How does a binder grip a patch that is both greasy and polar? On the UPF0125 protein KU39_2879 from Piscirickettsia, the site mixes leucine, valine and alanine with glutamines and acidic residues. A partner has to cover the nonpolar surface without stranding polar groups away from water. The binder here is a 116-residue nanobody.

Target sequence: MNVEVVYGASTDEQELIKLDLENSQTTVLMALEQSGVLVKHQLAADTLECGVWNRQVKLDHLLQEGDRVEIYRALLIDPKEARRLRAAKWQC

Starting nanobody: QLQLVESGGGLVQAGGSMRLSCAASGSIYGLLMGWHRQAPGKQRELVAMISGGYANYDDSVKGRFTISRDNTKNTVYLQMNSLKVEDTAVYYCARIQGAPPEDNYWGQGTQVTVSS

Backbone model:
């Protein structure tokens, strides 16, 4: 399965990682981990806001061929504020 | 409220090896886990971290230390080889929450003493 991960660490740093994963049941979390961005940037996956094709998704969301996972930068300035904003955004 | 308990520390001669363990009270699947250390009179510093199968290390321990995890046992390990006197510190296991270390979940620590 071919998927991509996009991370914008700052206004002048963006990364695109292309992945070819063998597992047909690939989750957002699996893509994030195998991309290496989590350890490279000290990102805790459970504090991130992620999207696929402009829709916000949870870490257990199953990916399809050609999907692009986007890591939204806005939650990394203040982890306590990011946790609060994440909870508010996911309410129906 | 994930609880973390470190073990495996003690006294070792320089050049020796030691393995630290960190037992978690719950699942560590999908978490960013790490080891920090604090030497006397110094600030706590990141030593290594792991998420999934990917690890990163402080330059002072690269090639000597290996972080690993066993999700079935909810345990994180730090294998320390070629130990030096400057590795003497209290070693803390952490669930890393991001840049500010005060947001991390910490264990109580285990003492590692390297004698010459």
């Amino acid at each position: 399965m071919n998927v991509e991960v996009v991370y914008g660490a700052s206004t002048d740093e963006q990364e695109l990682i292309k992945l070819d994963l063998e597992n047909s049941q690939t989750t957002v979390l699996m893509a994030l981990e195998q991309s290496g961005v989590l350890v490279k940037h000290q990102l805790a996956a459970d504090t991130l806001e992620c999207g696929v094709w402009n829709r916000q998704v949870k870490l257990d969301h199953l990916l399809q061929e050609g999907d692009r996972v986007e890591i939204y930068r806005a939650l990394l300035i203040d982890p306590k504020e990011a946790r609060r904003l994440r909870a508010a955004k996911w309410q129906c | 409220q994930l609880q973390l308990v470190e073990s495996g520390g003690g006294l070792v001669q320089a050049g020796g090896s030691m393995r630290l363990s960190c037992a978690a009270s719950g699942s560590i699947y999908g978490l960013l886990m790490g080891w920090h250390r604090q030497a006397p009179g110094k600030q706590r510093e990141l030593v290594a971290m792991i998420s999934g199968g990917y690890a990163n290390y402080d330059d002072s321990v690269k090639g000597r230390f290996t972080i690993s995890r066993d999700n079935t046992k909810n345990t994180v390990y730090l294998q320390m080889n070629s130990l030096k006197v400057e590795d003497t510190a209290v070693y803390y296991c952490a669930r890393i929450q991001g840049a500010p270390p005060e947001d991390n979940y910490w264990g109580q620590g285990t003492q590692v003493t390297v004698s010459s």

All structures and binding effects are computed, and only experiments could confirm them. Numbering runs sequentially along each chain, not by an antibody scheme.

The starting design is the first lead. In its CDR1 loop, Y29 rests on target L29, and L32 on target Q42, L43 and A44. Its CDR2 loop spreads across target residues from E33 to Q42. Binder R69 in the framework and R95 in CDR3 form salt bridges with target E33 and D46, respectively.

True or false: with G30L/M49A, predicted binding falls below that of the current lead?

Result: True. Binder G30 lies at the fringe of target L29, E33 and A45, while binder M49 leans on target Q42. The mutant has no reliable binding pose. Crowding by leucine or loss of the methionine contact could be responsible.

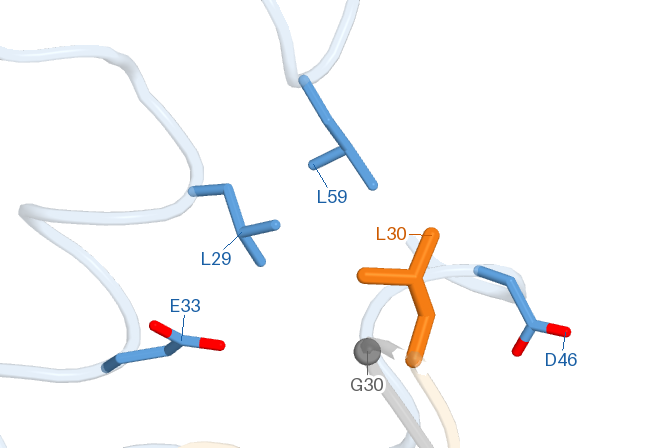
G30L near target L29, E33 and D46, with the old residue gray, the new one orange and target residues blue. The close-ups each come from a single predicted structure, whose polar contacts are dashed; the text counts only contacts that most of the models share.

Is it correct to say that L32F outperforms the current lead in modelled binding?

Result: No, it underperforms. Binder L32 fits against target Q42, L43 and A44, and with phenylalanine the complex becomes uncertain. A broad, rigid ring may not suit the space that leucine fills.

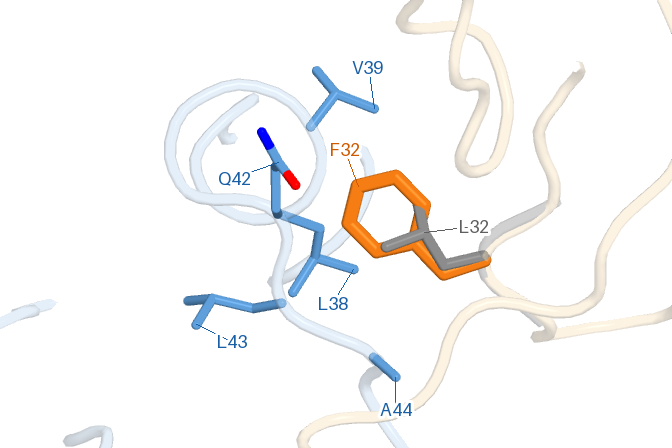
L32F laid onto the earlier design's pose, with target Q42, L43 and A44.

What would you expect from N56Y?

Result: Expect weaker binding. Binder N56, in CDR2, touches target V39, whereas the tyrosine design cannot be placed with confidence. The ring may be too large here.

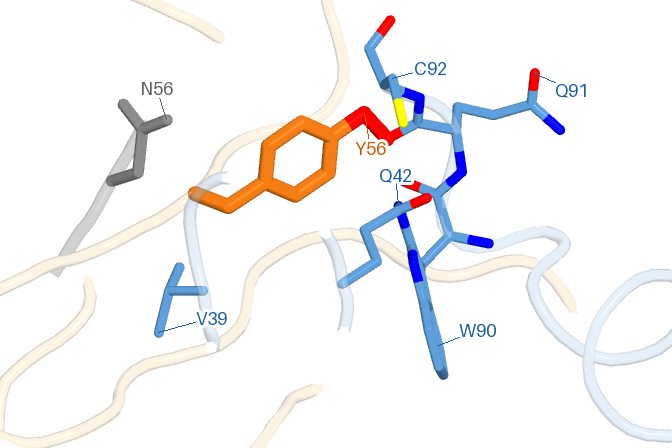
N56Y with target V39 and Q42.

True or false: with A99K, the binder is predicted to hold the target less well than the current lead does?

Result: False; predicted binding improves, and this design becomes the lead. In CDR3, alanine makes no lasting contact, but lysine lies against target Q42, probably thanks to its longer reach. Hydrogen bonds also appear from binder N56 to the backbone of target V39, and from the binder's G98 backbone to target Q42. Binder Y54 loses its hydrogen bond to the backbone of target Q34.

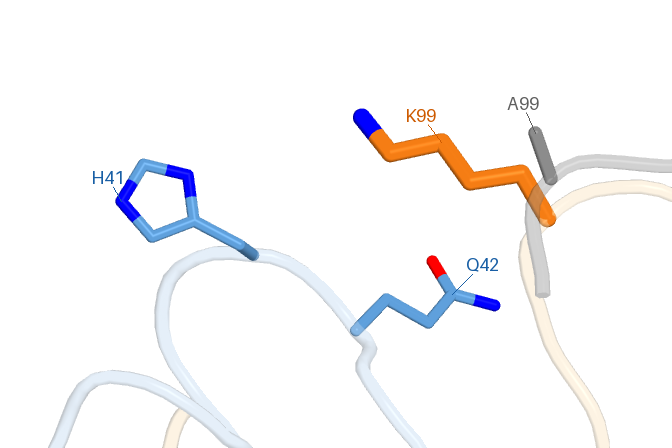
A99K with target H41 and Q42.

Does Y29W/I96F beat the current lead in computed binding?

Result: No, it falls far short. In the lead, binder Y29 meets target L29 and binder I96, in CDR3, meets target Q42. Enlarging both leaves no dependable pose, and either ring could be the obstacle.

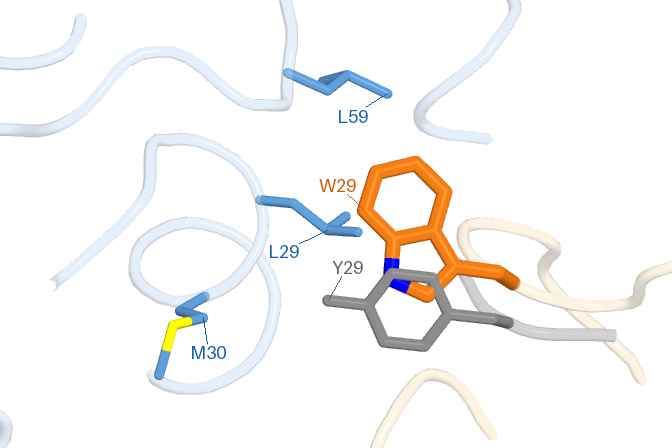
Y29W with target L29, M30 and L59.

What would you expect from Y29F alone?

Result: Expect much weaker binding. Phenylalanine keeps the ring that sits on target L29, yet no convincing complex forms. This suggests that the tyrosine hydroxyl matters, although the contacts do not show why.

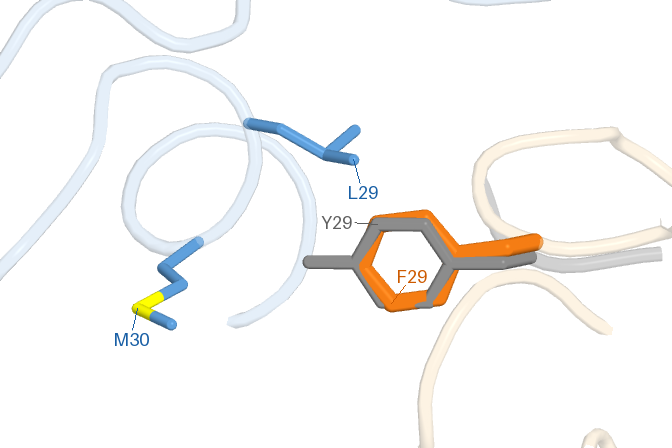
Y29F with target L29 and M30.

True or false: G30K/G52R lowers predicted binding relative to the current lead?

Result: True, by a wide margin. Binder G30 skims the target, and the backbone of binder G52 hydrogen-bonds to target E33. Positive charges might seem apt near that glutamate, but the pose becomes unreliable, perhaps because long side chains lack room.

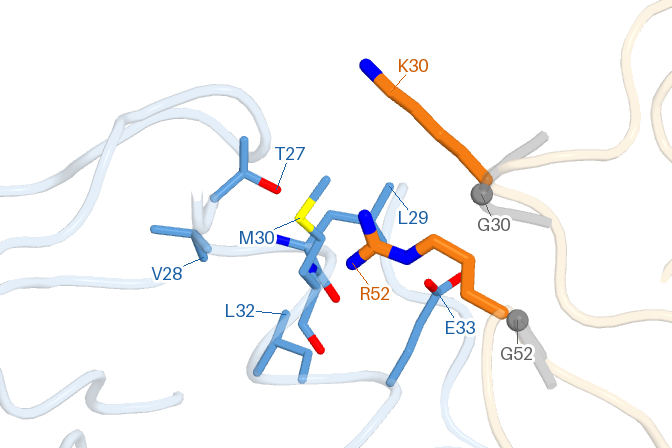
G30K/G52R laid onto the earlier design's pose, with target L29, M30 and E33.

Is it correct that G52R alone surpasses the current lead in modelled binding?

Result: No, it does far worse. This mutation is enough to unsettle the complex. Glycine probably lets CDR2 bring its backbone close to target E33 in a way that arginine cannot.

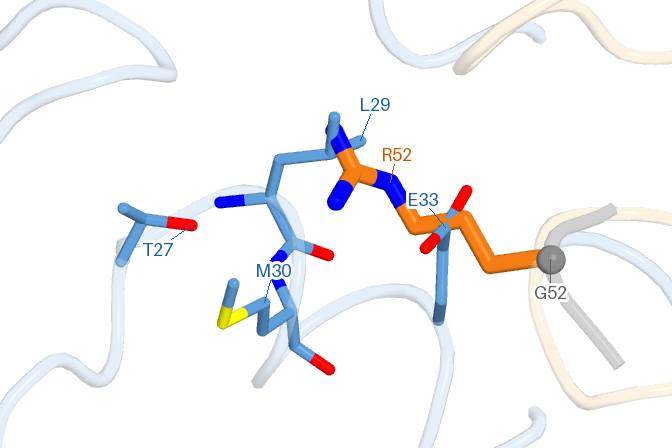
G52R laid onto the earlier design's pose, with target T27, L29 and E33.

What would you expect if S51L/Y54T were applied?

Result: Expect a large loss of binding. In the lead's CDR2, S51 nestles against target L38, and Y54 covers target E33 and Q34. The mutant's placement is unclear. Leucine may overfill its space, but its effect cannot be separated from that of threonine.

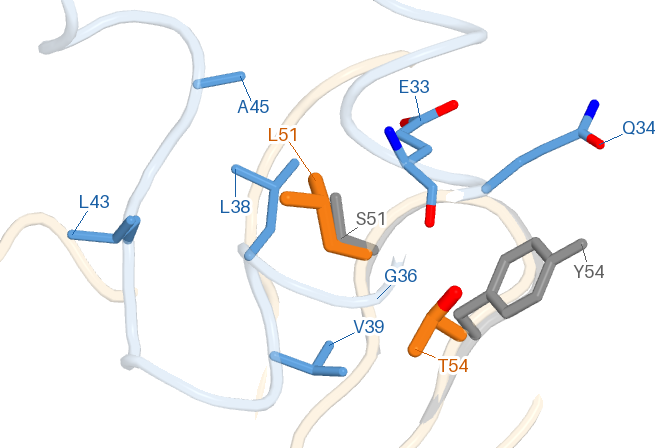
S51L/Y54T laid onto the earlier design's pose, with target E33, Q34 and L38.

True or false: with Y54W/N56T, computed binding drops below the current lead's?

Result: True, and steeply, with no trustworthy pose. Tryptophan adds bulk over target E33 and Q34, while threonine may not reach the backbone of target V39 as asparagine does. Either could account for the drop.

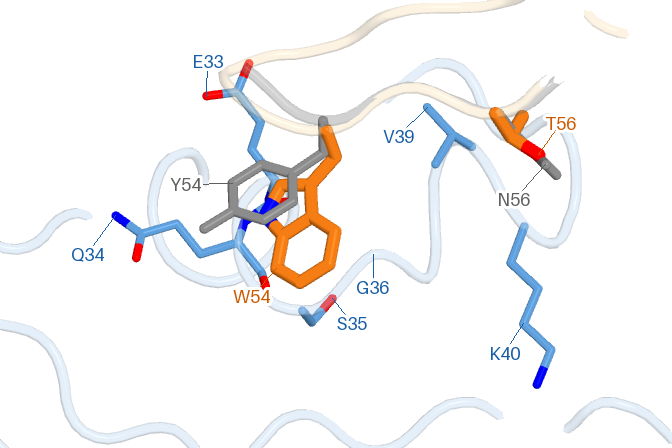
Y54W/N56T laid onto the earlier design's pose, with target E33, Q34 and V39.

Is Y54F/I96E predicted to outperform the current lead?

Result: No, it underperforms badly. The lead's contacts at these positions, with target E33, Q34 and Q42, give way to an uncertain complex. Burying a charge in place of isoleucine could be costly, though the missing hydroxyl may also contribute.

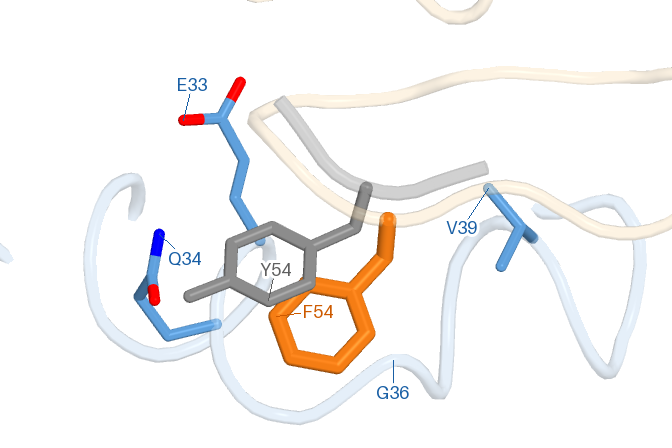
Y54F with target E33, Q34 and G36.

What would you expect from G30L/M49A now that the lead carries K99?

Result: Expect much weaker binding. Binder G30 still only grazes the target, and binder M49 now touches target V39 as well as Q42. The mutant again lacks a reliable pose, so K99 does not rescue this pair.

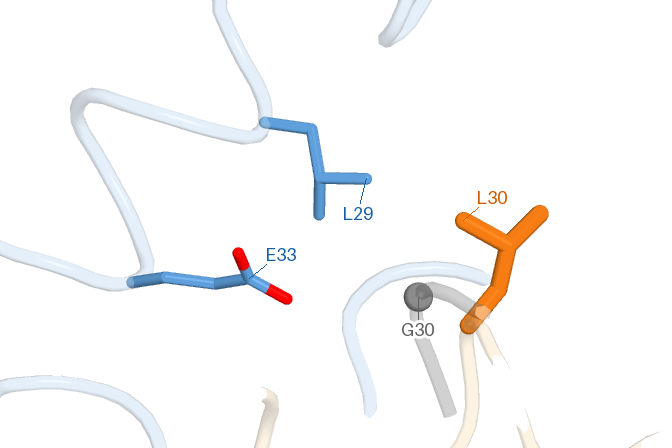
G30L with target L29 and E33.

True or false: N56E weakens predicted binding compared with the current lead?

Result: True, greatly. Binder N56 hydrogen-bonds to the backbone of target V39, while the glutamate design has no settled placement. Glutamate is charged and, like the earlier tyrosine, longer than asparagine, so a compact neutral amide seems to fit better.

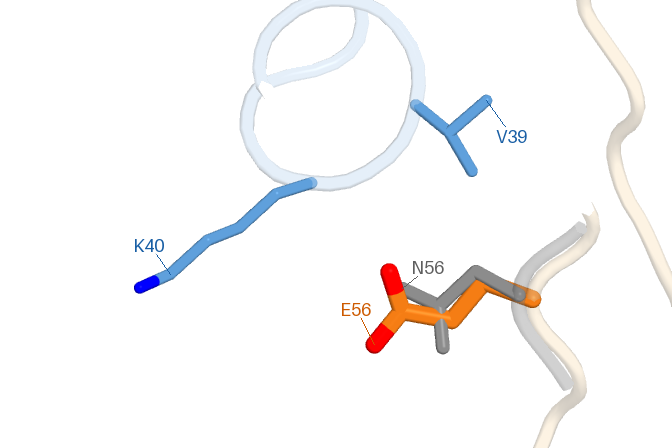
N56E with target V39 and K40.

Is it correct to say that P100N improves on the current lead in modelled binding?

Result: Yes, and the lead now carries A99K/P100N. Neither proline nor asparagine at this CDR3 position touches the target consistently, so contacts do not explain the gain. Removing proline's backbone constraint may help the loop settle.

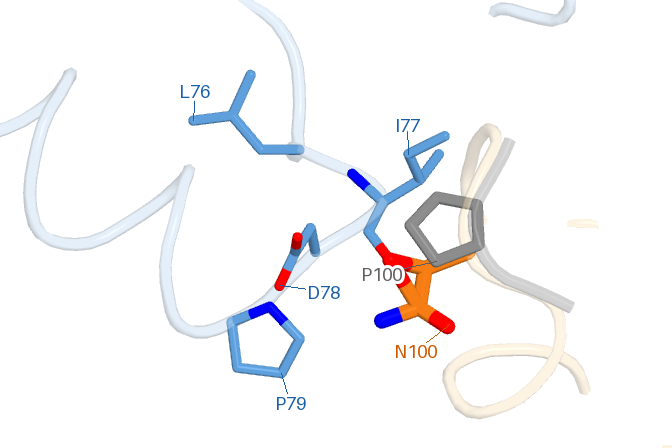
P100N with target L76, I77, D78 and P79.

What would you expect from Y29F on this lead?

Result: Expect weaker binding. This time phenylalanine does rest on target L29, as tyrosine does. Keeping that contact is apparently not enough, which again suggests a preference for a ring with some polarity.

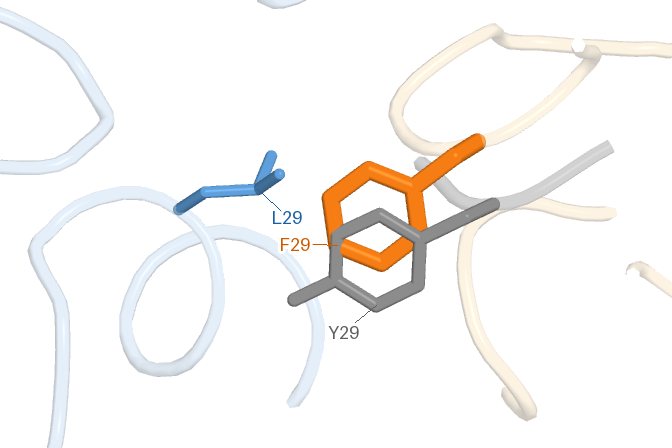
Y29F with target L29.

True or false: with Y29H/Y54S, predicted binding is poorer than the current lead's?

Result: False; it is better, and both mutations join the lead. Histidine keeps the contact with target L29 using a smaller, polar ring. Serine trades tyrosine's cover of target E33 and Q34 for a hydrogen bond to the target's E33 backbone. That bond may help, but the gain belongs to the pair.

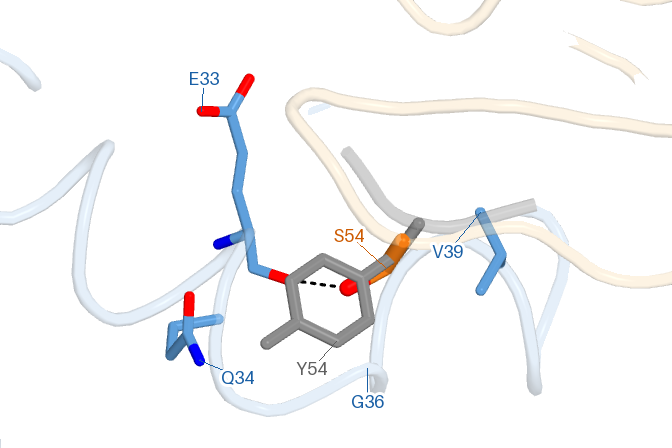
Y54S with target E33, Q34 and G36.

Does L31R outperform the current lead in computed binding?

Result: No, it underperforms. Binder L31, in CDR1, only brushes target D46, whereas arginine presses against it and forms a salt bridge. The added contact does not explain the loss. Binder R95 already pairs with target D46, so another charge there may not repay the cost of shedding water.

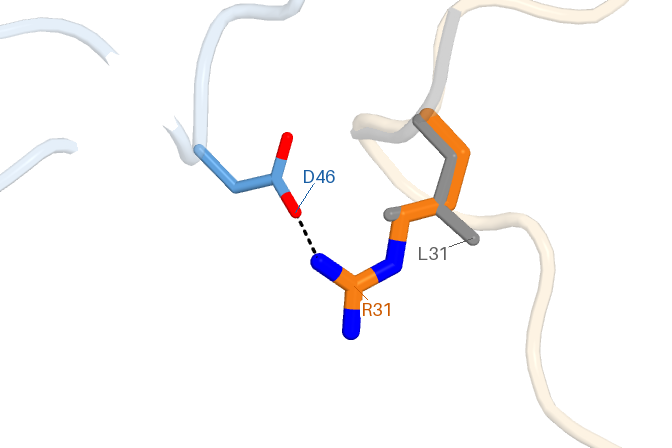
L31R with target D46.

The best design overall carries Y29H/Y54S/A99K/P100N. Its predicted binding is far better than the starting design's, and its interface is modelled with moderate confidence.

Final nanobody: QLQLVESGGGLVQAGGSMRLSCAASGSIHGLLMGWHRQAPGKQRELVAMISGGSANYDDSVKGRFTISRDNTKNTVYLQMNSLKVEDTAVYYCARIQGKNPEDNYWGQGTQVTVSS

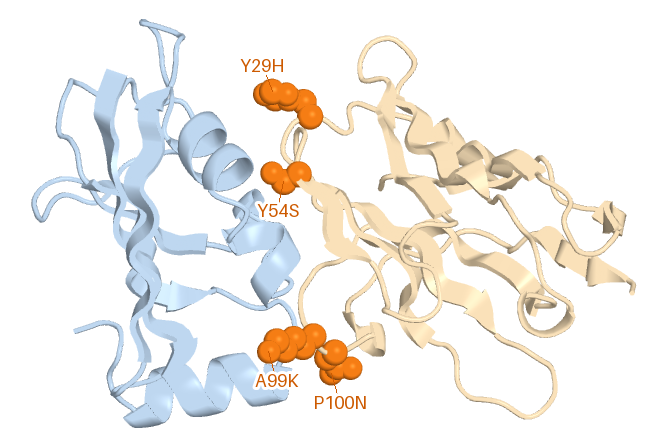
The whole final complex, with the target pale blue, the binder pale orange and side chains that differ from the start as orange spheres.

The predictions favor a binder that surrounds target Q42 with aliphatic side chains, here L32, M49, I96 and K99, and adds a hydrogen bond from the G98 backbone. Binder L32 also covers target L43 and A44, and binder R95 supplies the salt bridge to target D46. At binder position 100, asparagine is preferred to proline despite making no steady contact.

In CDR2, the favored design uses compact residues: S51 against target L38, G52 and S54 hydrogen-bonded to target E33, and N56 against target V39. The binder's earlier N56 hydrogen bond and R69 salt bridge are absent from the final model. Over target L29, a polar ring such as tyrosine or histidine appears to suit binder position 29.

The predictions argue against phenylalanine at binder positions 29 and 32, arginine at 31 and 52, and tyrosine or glutamate at 56. Bulk at 30, 51 or 96, charge at 96 and trimming M49 are also suspect, though these are seen only alongside other mutations.